# Fv design against an RNA polymerase alpha subunit C-terminal domain

The target is an RNA polymerase alpha subunit C-terminal domain-containing protein from Phocaeicola.

Target sequence: MGIVEKKLRTMAIRALCQGGFMKVNWCMRNEVKYTIESINVEVLIGTPDEDFKKYRGVGDKVLVEILKIRDKVKSLYNYD

Starting Fv, with heavy and light chains each numbered sequentially: VH: EVQLQQSGAELVRPGALVKLSCKASGFTSTLLILHWVKQRPEQGLEWIGRILINLGRPIYDPKFQGKASITADTSSNTAYLQLSSLTSEDTAVYYCARDEHDVLFSWLGYWGQGTSVTVSS VL: DIQMTQSPASLSVSVGETVTITCRASENIDDDVAWYQQKQGKSPQLLVYAADELADGVPSRFSGSGSGTQYSLKINSLQSEDFGNYYCQHSQNGPLLTFGGGTKLEIK

Structure prediction before any mutation:
Amino acid sequence: MGIVEKKLRTMAIRALCQGGFMKVNWCMRNEVKYTIESINVEVLIGTPDEDFKKYRGVGDKVLVEILKIRDKVKSLYNYD
Amino acid sequence: EVQLQQSGAELVRPGALVKLSCKASGFTSTLLILHWVKQRPEQGLEWIGRILINLGRPIYDPKFQGKASITADTSSNTAYLQLSSLTSEDTAVYYCARDEHDVLFSWLGYWGQGTSVTVSS
Amino acid sequence: DIQMTQSPASLSVSVGETVTITCRASENIDDDVAWYQQKQGKSPQLLVYAADELADGVPSRFSGSGSGTQYSLKINSLQSEDFGNYYCQHSQNGPLLTFGGGTKLEIK
């Protein structure tokens, strides 16, 4: 996974945290490493795609990463 | 520190039923997903299934549907693996493991010590 | 479902050599690869996740690489404690985890 893709994933995670969709604990020296504290699954899954763009830093590329995250969460929580 | 403590070895008869346990401690996250993995003697790793502890809804590899039943007790942070209609093919070490994930990938960062199940005909 | 083929099945090498173990997926798995080490009589232990991220406490002589459908685990300057079994794994089959068939690393 390239450096640009890791930055986009980090931006997506930060946006989701700011929007209240999840909470993570970031590594003190490495902002790309984190552990997931909690996920507000129902809200994340129920949010229309374009509504994520209202959060800071979310353009088309970051949105793609957010949707990948939502799809993984659906799979982890058996919503598929 | 994270620990997964599994129940002791089992010697059982064909056709019987066994229930294995895995108690999790030392977690800092509320998202607890435990997996069960089978390893027959001198063979590789086979994924059985997993459970979200707080939701109690397991998912299985199709090969293990009807064989395995995964449940959880949220109050004790314990997952269970029940194996039914035992045959010699069920003789194996059974591991529990904790899902460590970012939001795109899953991997097993912590493993229990394993529980040996021997089905003796 | 996306298959995972691990090679070689076994490898006999000497201490100090460099080894490479490979996993091939039948479709792109987007760097979703973990590598595990299992020493005789012990539980598996995580070495690498996300294709190239070294797990905490794992010696730097281990490294992961690859993209798309082909991924590798490299062990530089093999040590006596590195002998055992190695497995790759991906999680791109929905909620399922898929393991490779394993590689037995033996002392020559």

However plausible they look, all structures and binding effects here are computed predictions, not measurements.

## 1. Light P95G

Light P95, in CDR-L3, only grazes target S75. In the predictions, mutant P95G behaves as a binder equivalent to the starting Fv, which remains the current lead. Glycine makes the same marginal contact, suggesting that the proline ring contributes little.

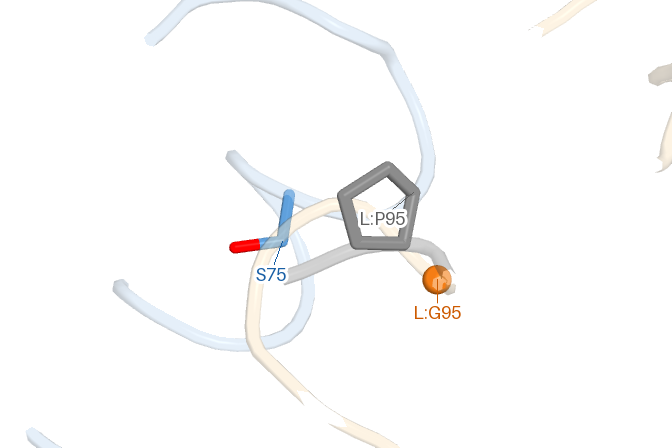
Light P95G beside target S75, with the old side chain gray, the new one orange and target residues blue. Here and below, any dashes link polar atoms that lie close in one sampled model; only those that persist from model to model count as bonds in the text.

## 2. Heavy L104Q

Heavy L104, in CDR-H3, rests against the target's helical residues R9, K68 and I69. Here is what L104Q does: it keeps predicted affinity about level. Glutamine hydrogen-bonds to target R9 but leaves K68 and I69, plausibly an even trade.

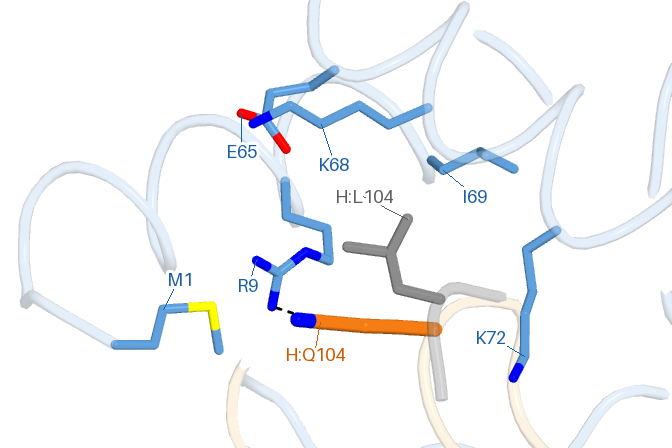
Heavy L104Q with target R9, K68, I69 and K72.

## 3. Heavy R50Y + light P95Y

Heavy R50, in CDR-H2, hydrogen-bonds to the backbone of target S75 and L76, while light P95 brushes S75. Replacing both with tyrosine is expected to lower affinity. No reliable binding mode emerges. Losing arginine's hold on the helix end may matter, but the two effects cannot be separated.

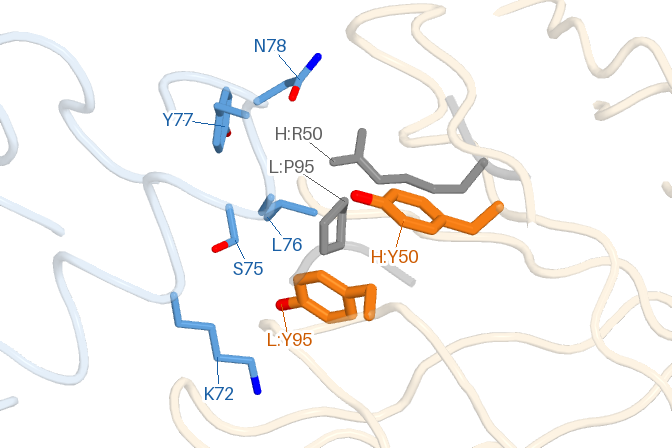
Heavy R50Y + light P95Y with target S75, L76 and Y77.

## 4. Heavy T30D + heavy H101Y

Heavy T30, in CDR-H1, hydrogen-bonds to the backbone of target E37, and heavy H101, in CDR-H3, touches target L76. The mutant is modelled as roughly equivalent to the current lead and is not kept. Heavy D30 holds target E37 backbone to backbone, while the larger heavy Y101 reaches target I36, K72 and L76. The added contacts bring no evident net benefit.

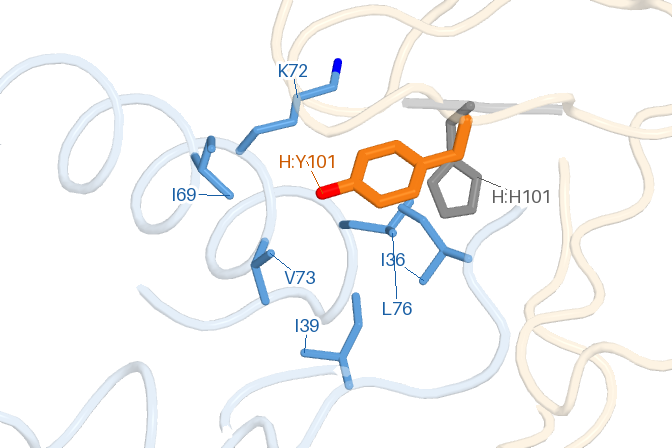
Heavy H101Y with target I36, K72 and L76.

## 5. Heavy D102Y

Heavy D102, in CDR-H3, forms a salt bridge with target R9 and lies against Y34. Here is what D102Y does: it lowers predicted affinity. The complex is too uncertain to assign contacts, but a bulky, neutral ring presumably cannot stand in for the charge pair.

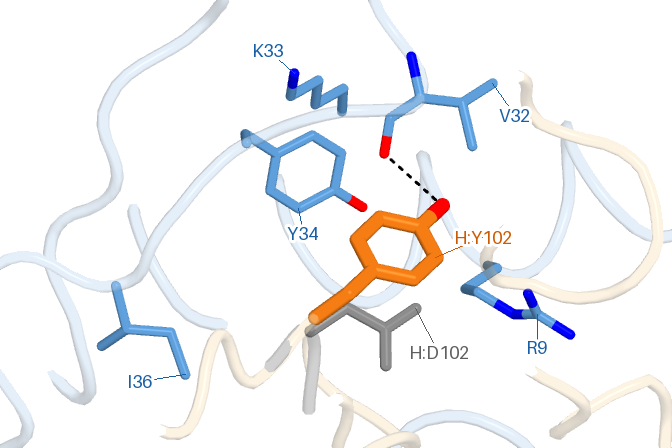
Heavy D102Y with target R9, K33 and Y34.

## 6. Heavy V103P

Heavy V103 sits among the target's hydrophobic I13, M22, I36 and I69. V103P is expected to weaken binding. The mutant has no dependable placement on the target. Proline restricts the backbone and removes its amide hydrogen, which may distort CDR-H3.

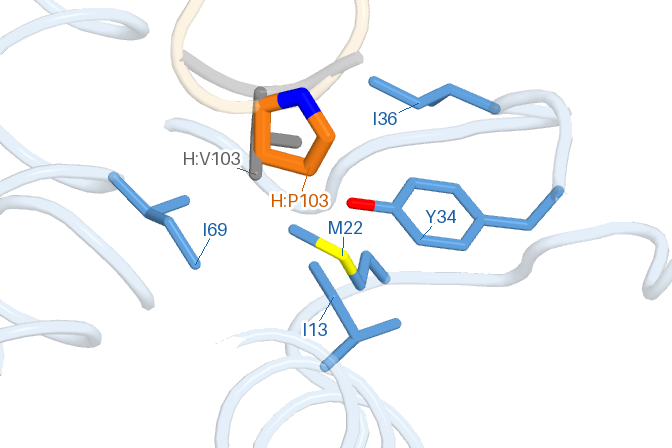
Heavy V103P with target I13, M22, I36 and I69.

## 7. Heavy T28R

Heavy T28, in CDR-H1, has no persistent target contact. Mutant T28R is predicted to bind about as well as the current lead. Arginine finds no lasting partner either, which probably explains the tolerance.

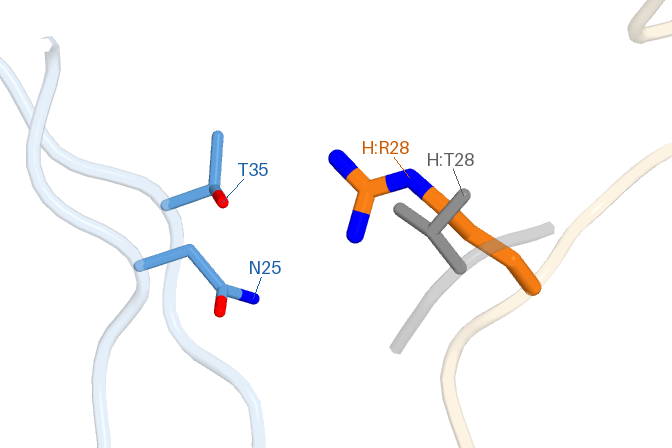
Heavy T28R with target N25 and T35.

## 8. Heavy D102E + light P95I

Heavy D102 pairs with target R9, and light P95 skims target S75. Here is what the replacements do together: they reduce computed affinity. The binding geometry is unresolved. Glutamate keeps the charge but may reach too far, although the isoleucine could also be responsible.

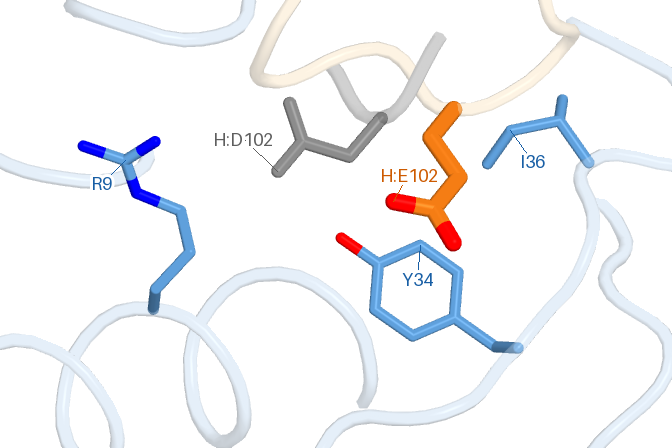
Heavy D102E with target R9, Y34 and I36.

## 9. Heavy L104D

Heavy L104 lays a nonpolar side chain against target R9, K68 and I69. L104D is expected to raise affinity greatly, and this mutant becomes the current lead.

Aspartate forms salt bridges with target R9 and K72. The Fv shifts: heavy H101 gains a backbone hydrogen bond with target I36, and heavy D102 gives up its bridge to target R9. Since neutral glutamine makes little difference here, a negative charge between these basic residues is the likely advantage.

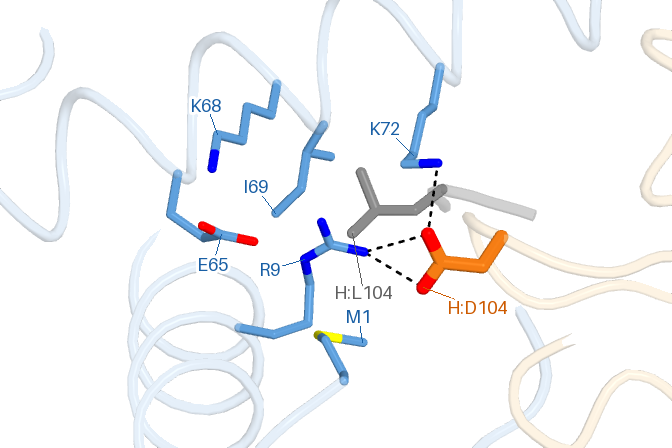
Heavy L104D with target R9, K68, I69 and K72.

## 10. Heavy V103L + light P95R

Heavy V103 now touches target I13 and I69 and bonds through its backbone to Y34, while light P95 has no stable contact. The mutant behaves as a compromised binder in the predictions.

Heavy L103 adds packing against target Y34 and I36. Light R95 hydrogen-bonds to target S75 and N78 and pairs with D80. Meanwhile, heavy D104 loses its packing against target K72. Such losses may outweigh the gains, but the contacts give no clear explanation.

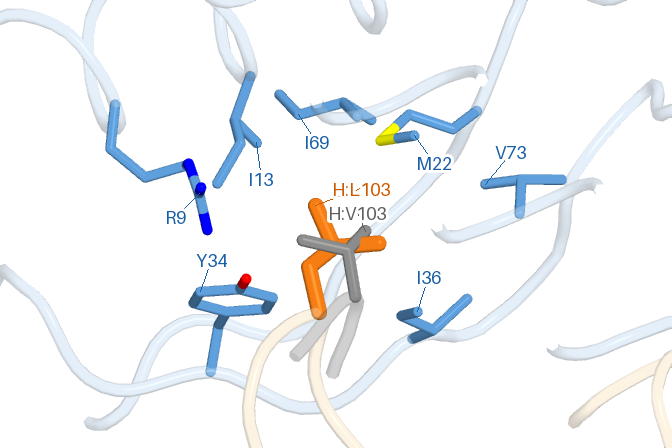
Heavy V103L with target I13, Y34, I36 and I69.

## 11. Heavy H101Y + heavy V103L

Heavy H101 contacts target I36, L76 and Y77, hydrogen-bonding with I36 and Y77. Heavy V103 meets target I13, I69 and Y34. Here is what this pair does: it raises predicted affinity, and both replacements enter the current lead.

The Fv shifts again. Heavy Y101 retains only target L76, while heavy L103 nestles against target I36, K72 and V73, its backbone bonding to K72. Heavy T28 and S29 gain hydrogen bonds to the target strand at E37 and I36. The larger side chains may seat the Fv better together, and this mutant singles out neither.

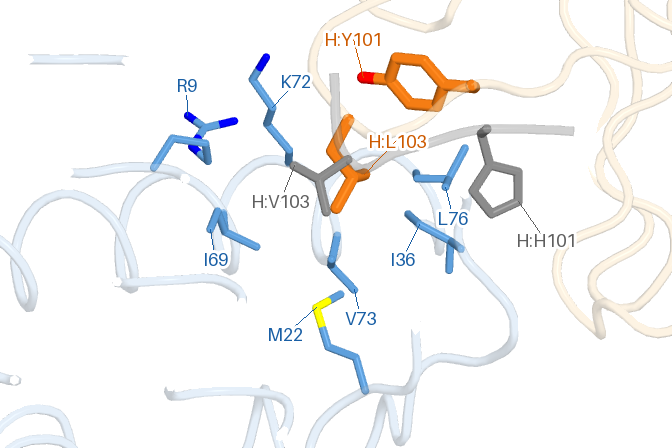
Heavy H101Y + heavy V103L with target I36, K72, V73 and L76.

## 12. Heavy P58T

Heavy P58, in CDR-H2, makes no sustained contact with the target. P58T is expected to lower affinity. Threonine makes none either, and heavy L103 loses its packing against target K72. Direct contacts do not explain the result; proline may help maintain the loop's shape.

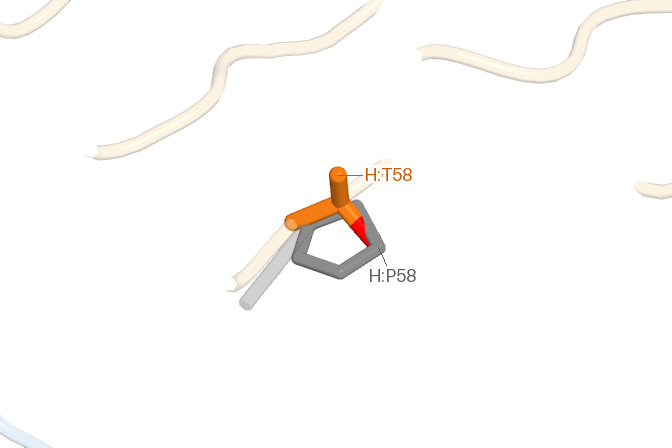
Heavy P58T, with no target residue near enough to be drawn.

## 13. Heavy D102S + light L54T

Heavy D102 leans on target Y34 and bonds to it through the backbone. Light L54, in CDR-L2, scarcely reaches target R29. The mutant is modelled as a weaker binder than the current lead.

Both new residues keep the same neighbors, but hydrogen bonds from heavy T28, S29 and L103 to target E37, I36 and K72 disappear. That rearrangement may be the cost, and either replacement could cause it.

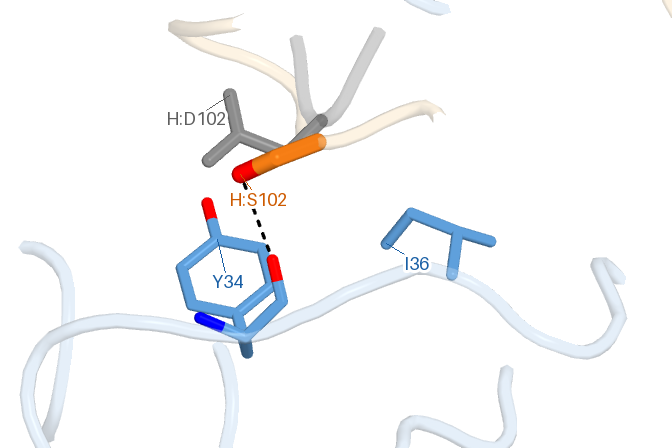
Heavy D102S with target Y34 and I36.

## 14. Light P95R

Light P95 now makes only glancing contact with target L76. Here is what P95R does: it increases predicted affinity, and it joins the current lead.

Arginine lies along target S75 and hydrogen-bonds to its backbone, while heavy R50 and light N93 gain bonds to the backbone of target L76 and K72. A long hydrogen-bond donor probably suits the exposed carbonyls at this helix end. Context matters, however: mutant 10 differs from this one only in having histidine at heavy 101, so the combination appears to need the tyrosine.

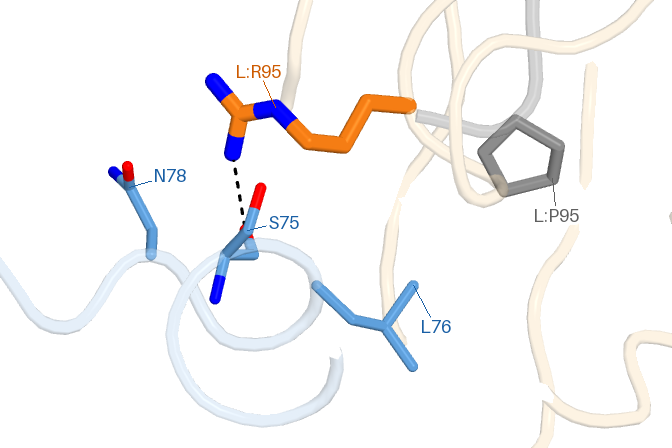
Light P95R with target S75, L76 and N78.

## 15. Heavy S29R

Heavy S29, in CDR-H1, hydrogen-bonds to the backbone of target I36 and E37. S29R is expected to reduce affinity. Arginine still touches target E37, but loses those bonds and forms no salt bridge. A small hydroxyl side chain seems to fit this strand better.

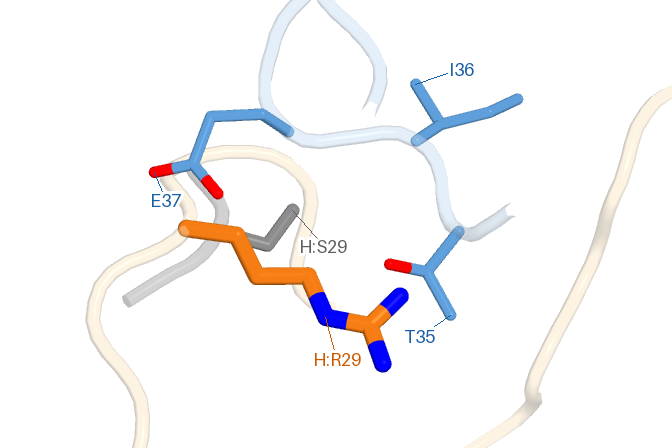
Heavy S29R with target T35, I36 and E37.

## 16. Heavy D102I

Heavy D102 holds target Y34 through packing and a backbone hydrogen bond. Mutant D102I is predicted to be on a par with the current lead and is not carried forward. Isoleucine preserves both interactions and also touches target V32. The charge is probably dispensable now that heavy D104 pairs with target R9.

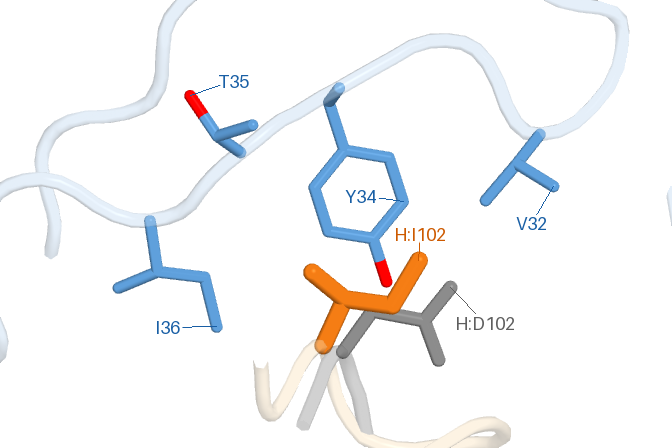
Heavy D102I with target V32, Y34 and I36.

## Final design and what the target wants

The best design carries heavy H101Y + heavy V103L + heavy L104D + light P95R. It is predicted to bind far better than the starting Fv, with a confidently modelled interface.

Final sequence: VH: EVQLQQSGAELVRPGALVKLSCKASGFTSTLLILHWVKQRPEQGLEWIGRILINLGRPIYDPKFQGKASITADTSSNTAYLQLSSLTSEDTAVYYCARDEYDLDFSWLGYWGQGTSVTVSS VL: DIQMTQSPASLSVSVGETVTITCRASENIDDDVAWYQQKQGKSPQLLVYAADELADGVPSRFSGSGSGTQYSLKINSLQSEDFGNYYCQHSQNGRLLTFGGGTKLEIK

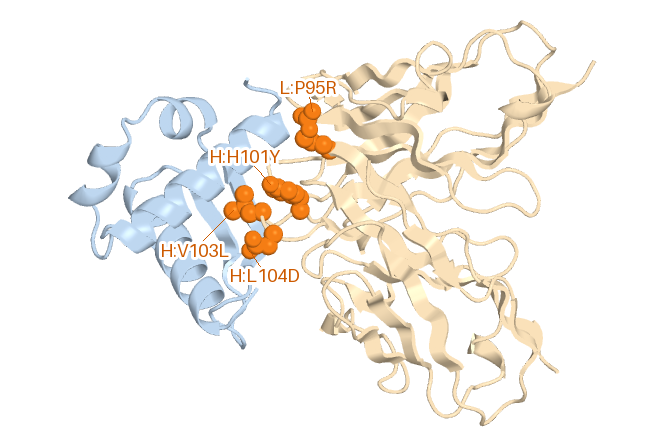
The final complex, with the target pale blue, the binder pale orange and side chains that differ from the start as orange spheres.

The predictions most strongly favor aspartate at heavy 104, facing target R9. Beside it, they favor heavy Y101 and L103 together, covering hydrophobic target L76, I36 and I69. With these in place, they favor arginine at light 95, which joins heavy R50 in bonding to the target backbone at S75 and L76. Small polar heavy S29 and T30 hold the target strand at I36 and E37. Nonpolar heavy L31, I33, L52 and L55 cover target L76 and Y77, although no mutant tests them.

The predictions argue against proline at heavy 103, arginine at heavy 29 and threonine in place of heavy P58. Tyrosine at heavy 102 is disfavored while that position supplies the salt bridge to target R9, whereas isoleucine is tolerated once heavy D104 does so.